Researcher: The target is Immunity protein 22 from Chryseobacterium, possibly just one domain of it: MKAQSNETVIIHFNIIESIKANVSPEIISYWNDFERNTLLDNIFNTFYKYIPVVGDKLDLSFFYNGYRDIVKDFKTHSFLVTTRTLLLDNDSPELEDENYTNSINATWIIDLKPIYEKH

The starting nanobody, numbered sequentially along its chain, is: QVQLQESGGGLVQAGGSLRLSCAVSGSFSGILKLGWYRQAPGKQREFVASIIGFGSTNYRDSVKGRFTISRDNAKNTVYLQMNSLKPEDTAVYYCNAKVLFIGNGAEIPYYWGQGTQVTVSS

A model of the two together, with the target as the first chain:
């Protein structure tokens, strides 16, 4: 009987460039980086246990720190899930340890676009 | 691509401590998992510790309570604090990363460092 694996799902958020957003690539890179994505993954994956689906409008008003605020940077709190991609991959098969498994069973890439409403 | 560079290995007396570092450099979209593996002469490479997600960690049973994995996201660096070292901890320690690339498709390859020697004398 092989050892029971820990099933781990990772959600990676990818804010895509939008002409309407008029934000620098630096700002997009900041909000897409590893630290911000770790926080969002925890909020959705661990705390709420919800993987966004295409068409969801996410209210990211909660997503700020002492340095930056996503609502101020993008001038909107609403982000549309435009695409989600599921990557299925096991941990490296080159590692043989009968009493241990450490796996990432799935990675979701969630593409986000800021939404601006007409007045 | 991605490069991993380990440092901090060396010779230490049993009961002593060492801190290993692994810096991740290159162009990538994200880092999904960071880990430490070790290989003693004539033995298979074995898992030591890993950190994934928001900081979820796992350890080989024989090092649990003695070794601590941690990360510094600003430096793209993973650490292994090794305390209460034993002669059986003698090995080459390898850093490993599962990295995300988003481009003309998404890929999640593994990368390995070149290793750093840890020797624990009795």

Modeller: All structures here are computed, and all binding outcomes are predictions drawn from them, not measurements.

Researcher: What does I102W+A106S do in the binder's CDR3?

Modeller: It is predicted to destabilize the complex. Originally I102 rests against target N14 and I109, and A106 against target L87. Tryptophan adds bulk and serine adds polarity, but the mutant has no reliable pose to show whether either is responsible. The starting sequence remains the working design.

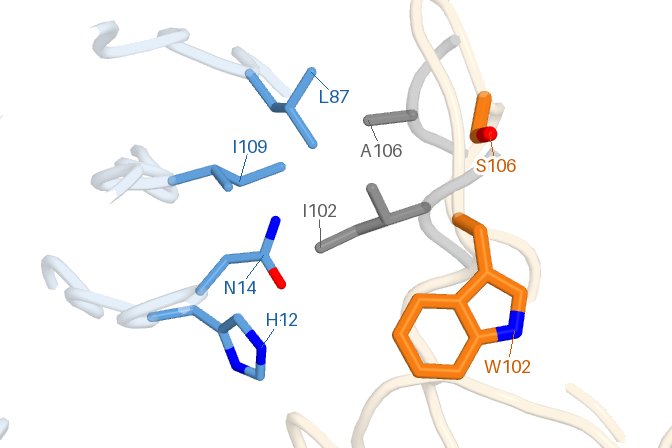
I102W+A106S is overlaid on the earlier pose near target H12, N14, L87 and I109, with old side chains gray, new ones orange and target residues blue. These views use one predicted model apiece and draw its polar contacts as dashes; the discussion ignores those that don't recur across predictions.

Researcher: And K33I+Y110H, in CDR1 and CDR3?

Modeller: That pair is predicted to destabilize the complex greatly. Binder K33 forms a salt bridge with target D91 and a hydrogen bond to the target's N102 backbone, while binder Y110 also hydrogen-bonds to D91. Isoleucine can make neither of lysine's bonds, a plausible cost, though the mutant's placement is uncertain.

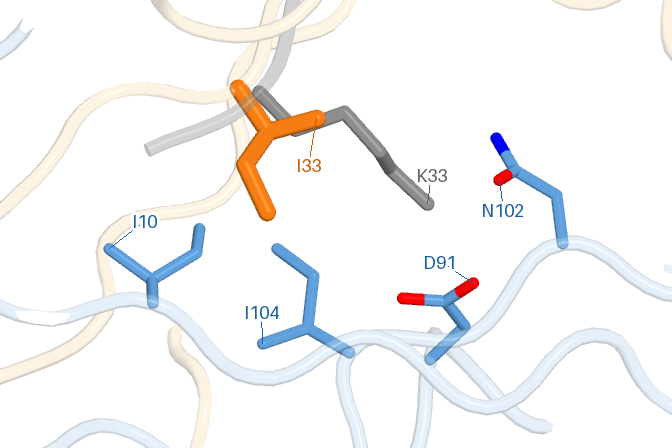
K33I is overlaid on the earlier pose beside target I10, D91, N102 and I104.

Researcher: How does S50Y+L100G+Y110T fare?

Modeller: Strong destabilization is predicted. In CDR2, S50 hydrogen-bonds to target N102, and in CDR3, L100 lies against target H12 and I109. Tyrosine could crowd the first site, while glycine and threonine remove packing surface at the other two. Without a dependable pose, these remain guesses.

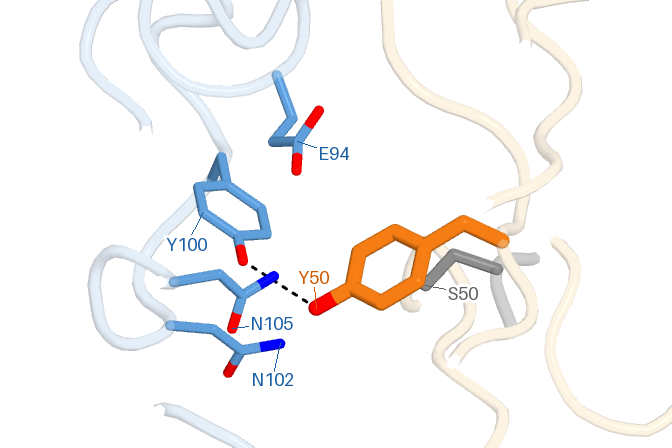
S50Y is shown with target E94, Y100, N102 and N105.

Researcher: What about F54L+N58K+Y110G?

Modeller: It is predicted to destabilize the complex. Binder F54 leans on target helix residues T38 and N42, and N58, also in CDR2, meets target Y100. The mutant gives up two aromatic rings and adds a charge, but its geometry is too uncertain to separate their effects.

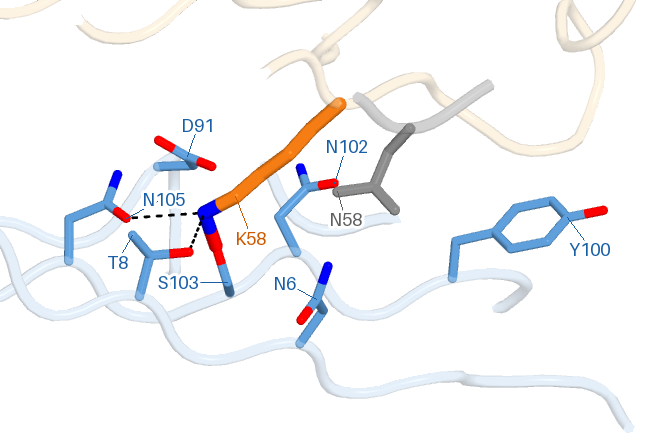
N58K is shown with target residues including Y100, N102, S103 and N105.

Researcher: Suppose the replacements are I31F+Y110F?

Modeller: The complex is predicted to be much less stable. I31 in CDR1 only grazes target F34, and phenylalanine at binder position 110 lacks the hydroxyl for bonding to target D91. No clear pose emerges, so the larger residue at 31 could equally be at fault.

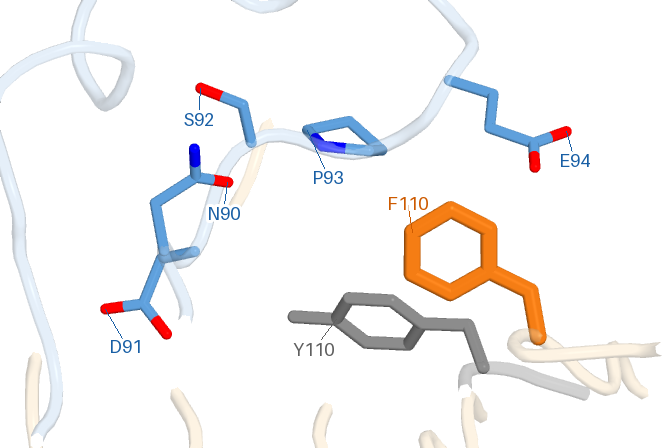
Y110F is shown with target N90, D91, S92, P93 and E94.

Researcher: And Y110R alone?

Modeller: It is predicted to leave stability about the same. Arginine trades tyrosine's hydrogen bond and packing for a salt bridge with target D91, while binder S50 loses its bond to target N102. Tyrosine is evidently not essential here, but the working design stays as it is.

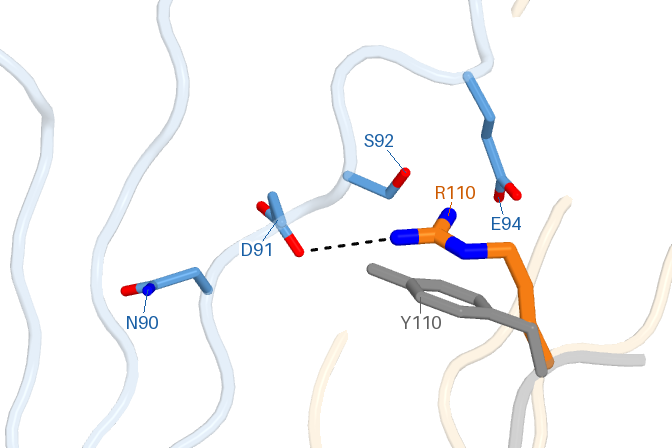
Y110R is shown with target N90, D91, S92 and E94.

Researcher: What happens with A106Y+I108T+Y110H, all in CDR3?

Modeller: They are predicted to stabilize the complex, and this becomes the working design. Where alanine reached only target L87, Y106 spreads across the target's strand residues T85, L87 and I109. T108 retreats from packing on target L87 and D89 to brushing L87, and H110 only skims target D91 and S92. Elsewhere, binder F54 gains a backbone hydrogen bond to target D41, and S50 loses its bond. The broad tyrosine contact is a plausible benefit, though it is not isolated.

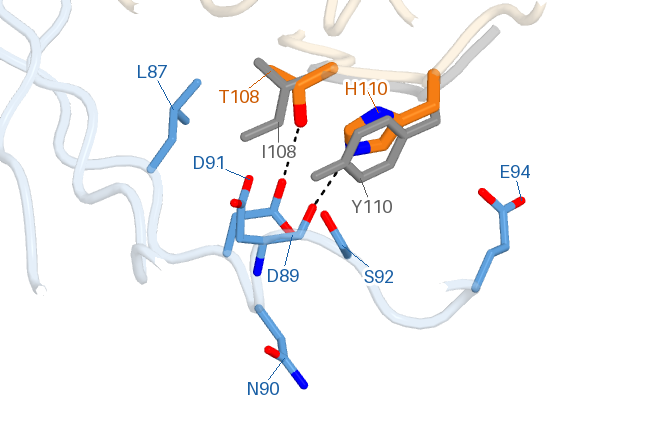
Y110H and I108T are shown with target residues including L87, D89, D91 and S92.

Researcher: From there, what does F54Y+G105R do?

Modeller: Further stabilization is predicted, so both carry forward. Binder F54 now sits against target D41, N42 and N45. Y54 instead settles among target I10, F34, N37, T38 and D41, and hydrogen-bonds to target H12. A ring with a polar tip seems suited to this mixed surface. CDR3 position 105 has no lasting target contact before or after, although an indirect contribution is possible.

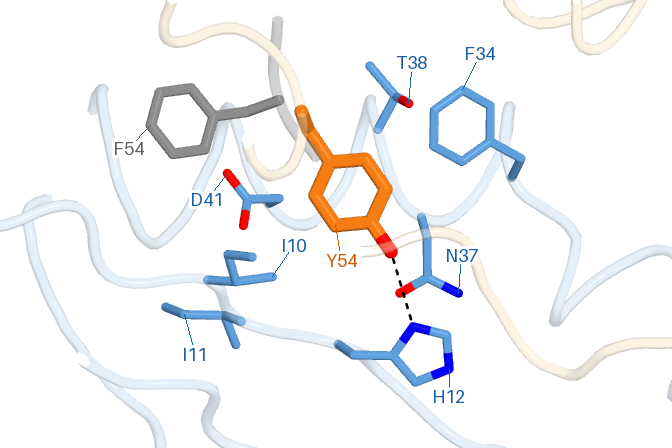
F54Y is shown with target residues including I10, H12, F34, N37, T38 and D41.

Researcher: How about K33E+G53N+Y54G?

Modeller: This mutant is predicted to destabilize the complex. In CDR2, N53 packs against target I10, which glycine only grazed, and hydrogen-bonds to target T38 and D41. But G54 gives up nearly all the tyrosine's contacts, and E33 loses the salt bridge to target D91, touching target I104 instead. Those losses probably outweigh the new bonds.

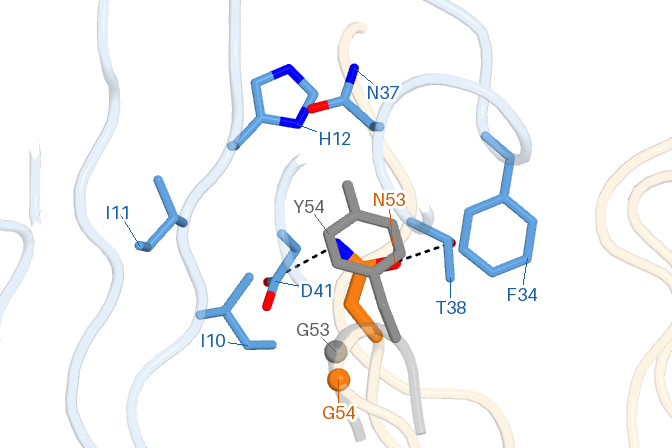
Y54G and G53N are shown with target residues including I10, H12, F34, T38 and D41.

Researcher: What does Y54N do by itself?

Modeller: It is predicted to destabilize the complex sharply. Asparagine merely brushes target T8, D41, N42 and N45, losing the ring's packing and the bond to target H12. Binder framework residues Y37 and N73 also lose contact with target L95 and T38, respectively. This single replacement suggests that polarity cannot substitute for the ring's surface.

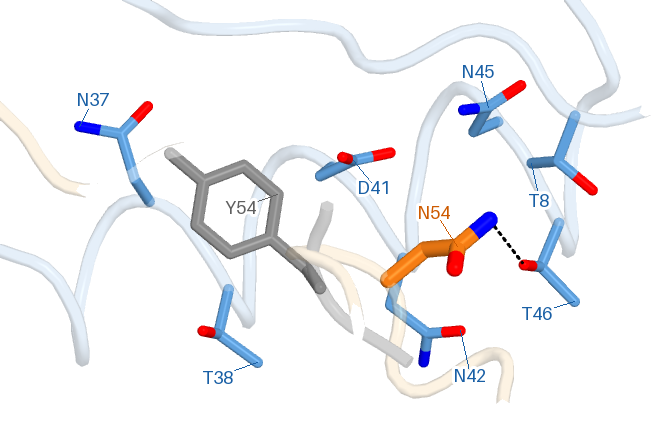
Y54N is shown with target residues including T8, D41, N42 and N45.

Researcher: And L32M+L100F?

Modeller: A large loss of stability is predicted. In CDR1, L32 packs against target I10, whereas M32 makes only glancing contact with I10 and target T107. Binder F100 keeps leucine's partners, target H12 and I109. Leucine's shape may fit these strands better, but the contacts hardly explain so large a drop.

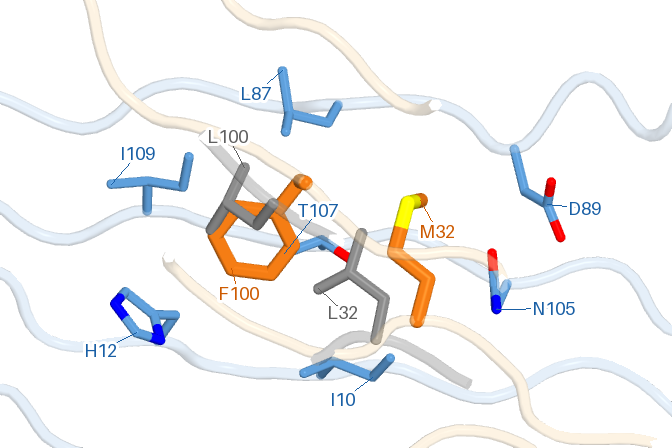
L100F and L32M are shown with target residues including I10, H12, T107 and I109.

Researcher: What comes of G30A+S56R+I102L, one in each CDR?

Modeller: The trio is predicted to stabilize the complex and joins the working design. A30 still grazes target H12, and L102 keeps the contact with target N14. Where S56 skimmed target T8, R56 lies against target E7, an acidic neighbor that may suit it.

The pose also shifts. Binder K33 and Y37 gain hydrogen bonds to target N102, binder F47 moves from target Y100 to D97, and binder R60 loses its salt bridge to D97. No single replacement can take the credit.

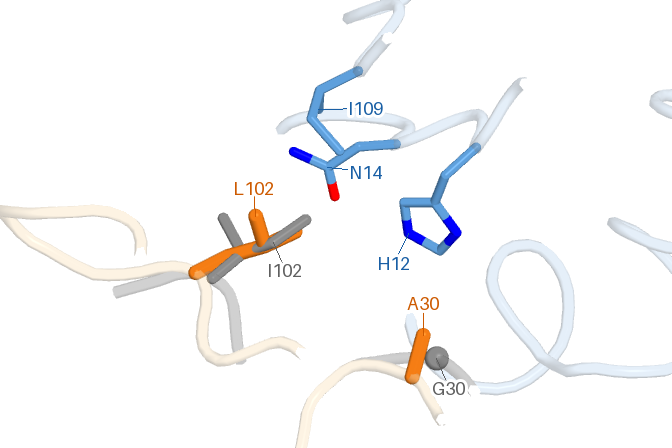
I102L and G30A are shown with target H12, N14 and I109.

Researcher: What about E107R in CDR3?

Modeller: It is predicted to stabilize the complex, so it is kept. Glutamate had no persistent contact, and arginine only just reaches target L87. However, the binder repositions: its L32 gains target H12, and its K33 exchanges target D91 and N102 for a salt bridge to E94 and a hydrogen bond to N105. The charge reversal may suit this acidic target at a distance.

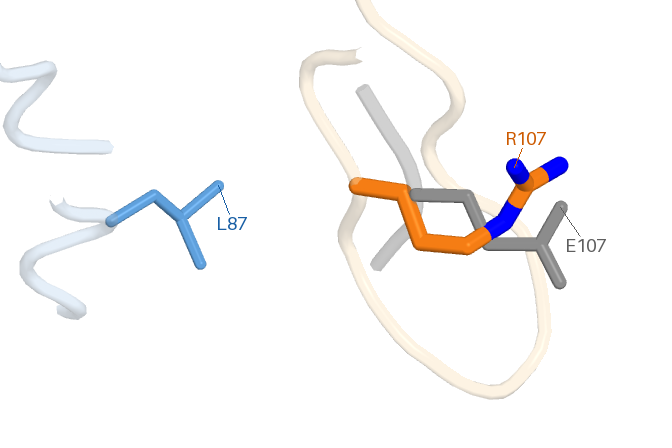
E107R is shown beside target L87.

Researcher: And K33L+Y54H+Y106E?

Modeller: Those are predicted to destabilize the complex severely. By now, binder K33 bonds to target E94, S103 and N105, binder Y54 rests on target F34 and T38, and binder Y106 hydrogen-bonds to target D111. Leucine cannot make lysine's bonds, histidine offers a smaller ring, and glutamate could repel D111. The mutant has no trustworthy pose to confirm any of this.

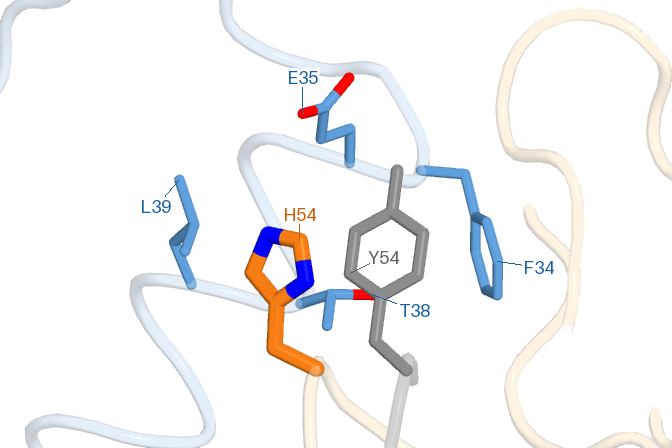
Y54H is shown with target F34, E35, T38 and L39.

Researcher: How does Y106P+T108I+H110R compare?

Modeller: It is predicted to leave the complex far less stable. P106 keeps target I109 but loses T85 and D111. I108 adds target T107 to its L87 contact. Binder H110 hydrogen-bonded to target D89 and packed along D91, S92 and P93, whereas R110 bonds to the target's N90 backbone and packs only on D91. The pose moves, returning binder K33 to D91. Arginine was tolerated at 110 earlier, so the lost tyrosine is a suspect, though the context has changed.

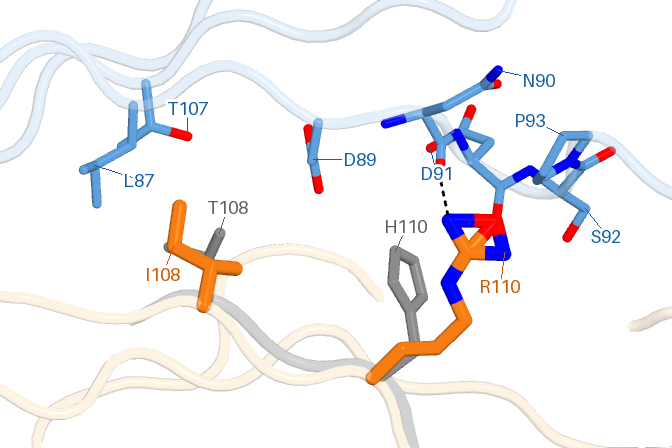
H110R and T108I are shown with target residues including L87, D89, N90, D91 and T107.

Researcher: What does T108E do?

Modeller: It is predicted to destabilize the complex substantially. Glutamate keeps the contact with target L87 and adds a hydrogen bond to target T107. Yet binder L32, K33 and R45 lose their interactions with target H12, N105 and E96, respectively. A negative charge near target D89 may cost more than the new bond returns.

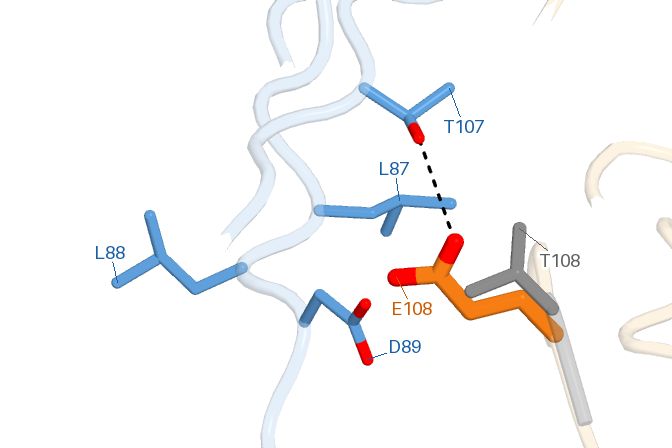
T108E is shown with target L87, L88, D89 and T107.

Researcher: And G55T in CDR2?

Modeller: Stabilization of the complex is predicted, and the replacement is kept. Neither residue holds a steady target contact, but neighboring binder Y54 gains packing and a hydrogen bond with target E35. Threonine may restrict the loop in a way that positions the ring.

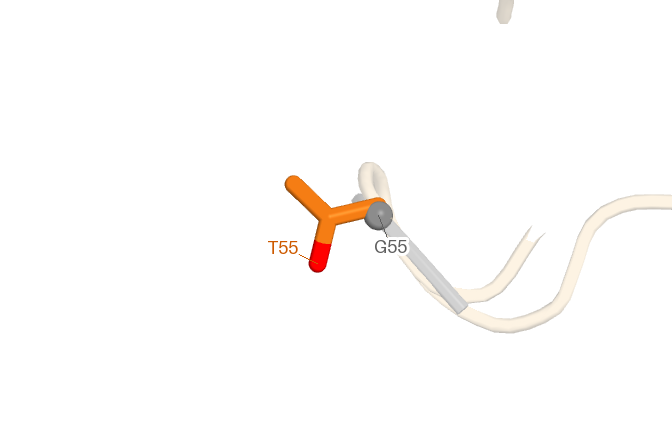
G55T is shown with no target residue close enough to draw.

Researcher: Which design is best overall?

Modeller: That last mutant, which has a confidently modelled interface and is predicted to form a far more stable complex than the start. It carries G30A+F54Y+G55T+S56R+I102L+G105R+A106Y+E107R+I108T+Y110H, and its sequence is: QVQLQESGGGLVQAGGSLRLSCAVSGSFSAILKLGWYRQAPGKQREFVASIIGYTRTNYRDSVKGRFTISRDNAKNTVYLQMNSLKPEDTAVYYCNAKVLFLGNRYRTPHYWGQGTQVTVSS

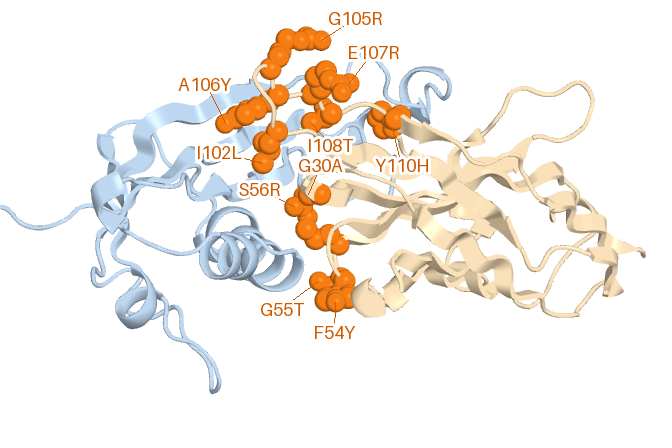
The final complex has the target in pale blue, the binder in pale orange and the side chains that differ from the start as orange spheres.

Researcher: What does this target want from a binder?

Modeller: The predictions favor hydrophobic cover for its strands: binder L32 on target I10, H12 and T107, and binder L100 on H12 and I109. They favor rings with polar groups at three binder positions: Y54 against target F34 and E35, Y106 across target T85, I109 and D111, and H110 along the target's D89 to P93 stretch.

Positive side chains meet the target's acids, with binder K33, R56, R60 and K98 pairing with target E94, D41, D97 and D89, respectively. Binder R107 and T55 appear to help indirectly.

The predictions argue against a small residue at binder position 54 and glutamate at 108 or, in place of arginine, at 107. Replacing binder K33 or Y106 also looks risky, although that evidence comes only from combined replacements.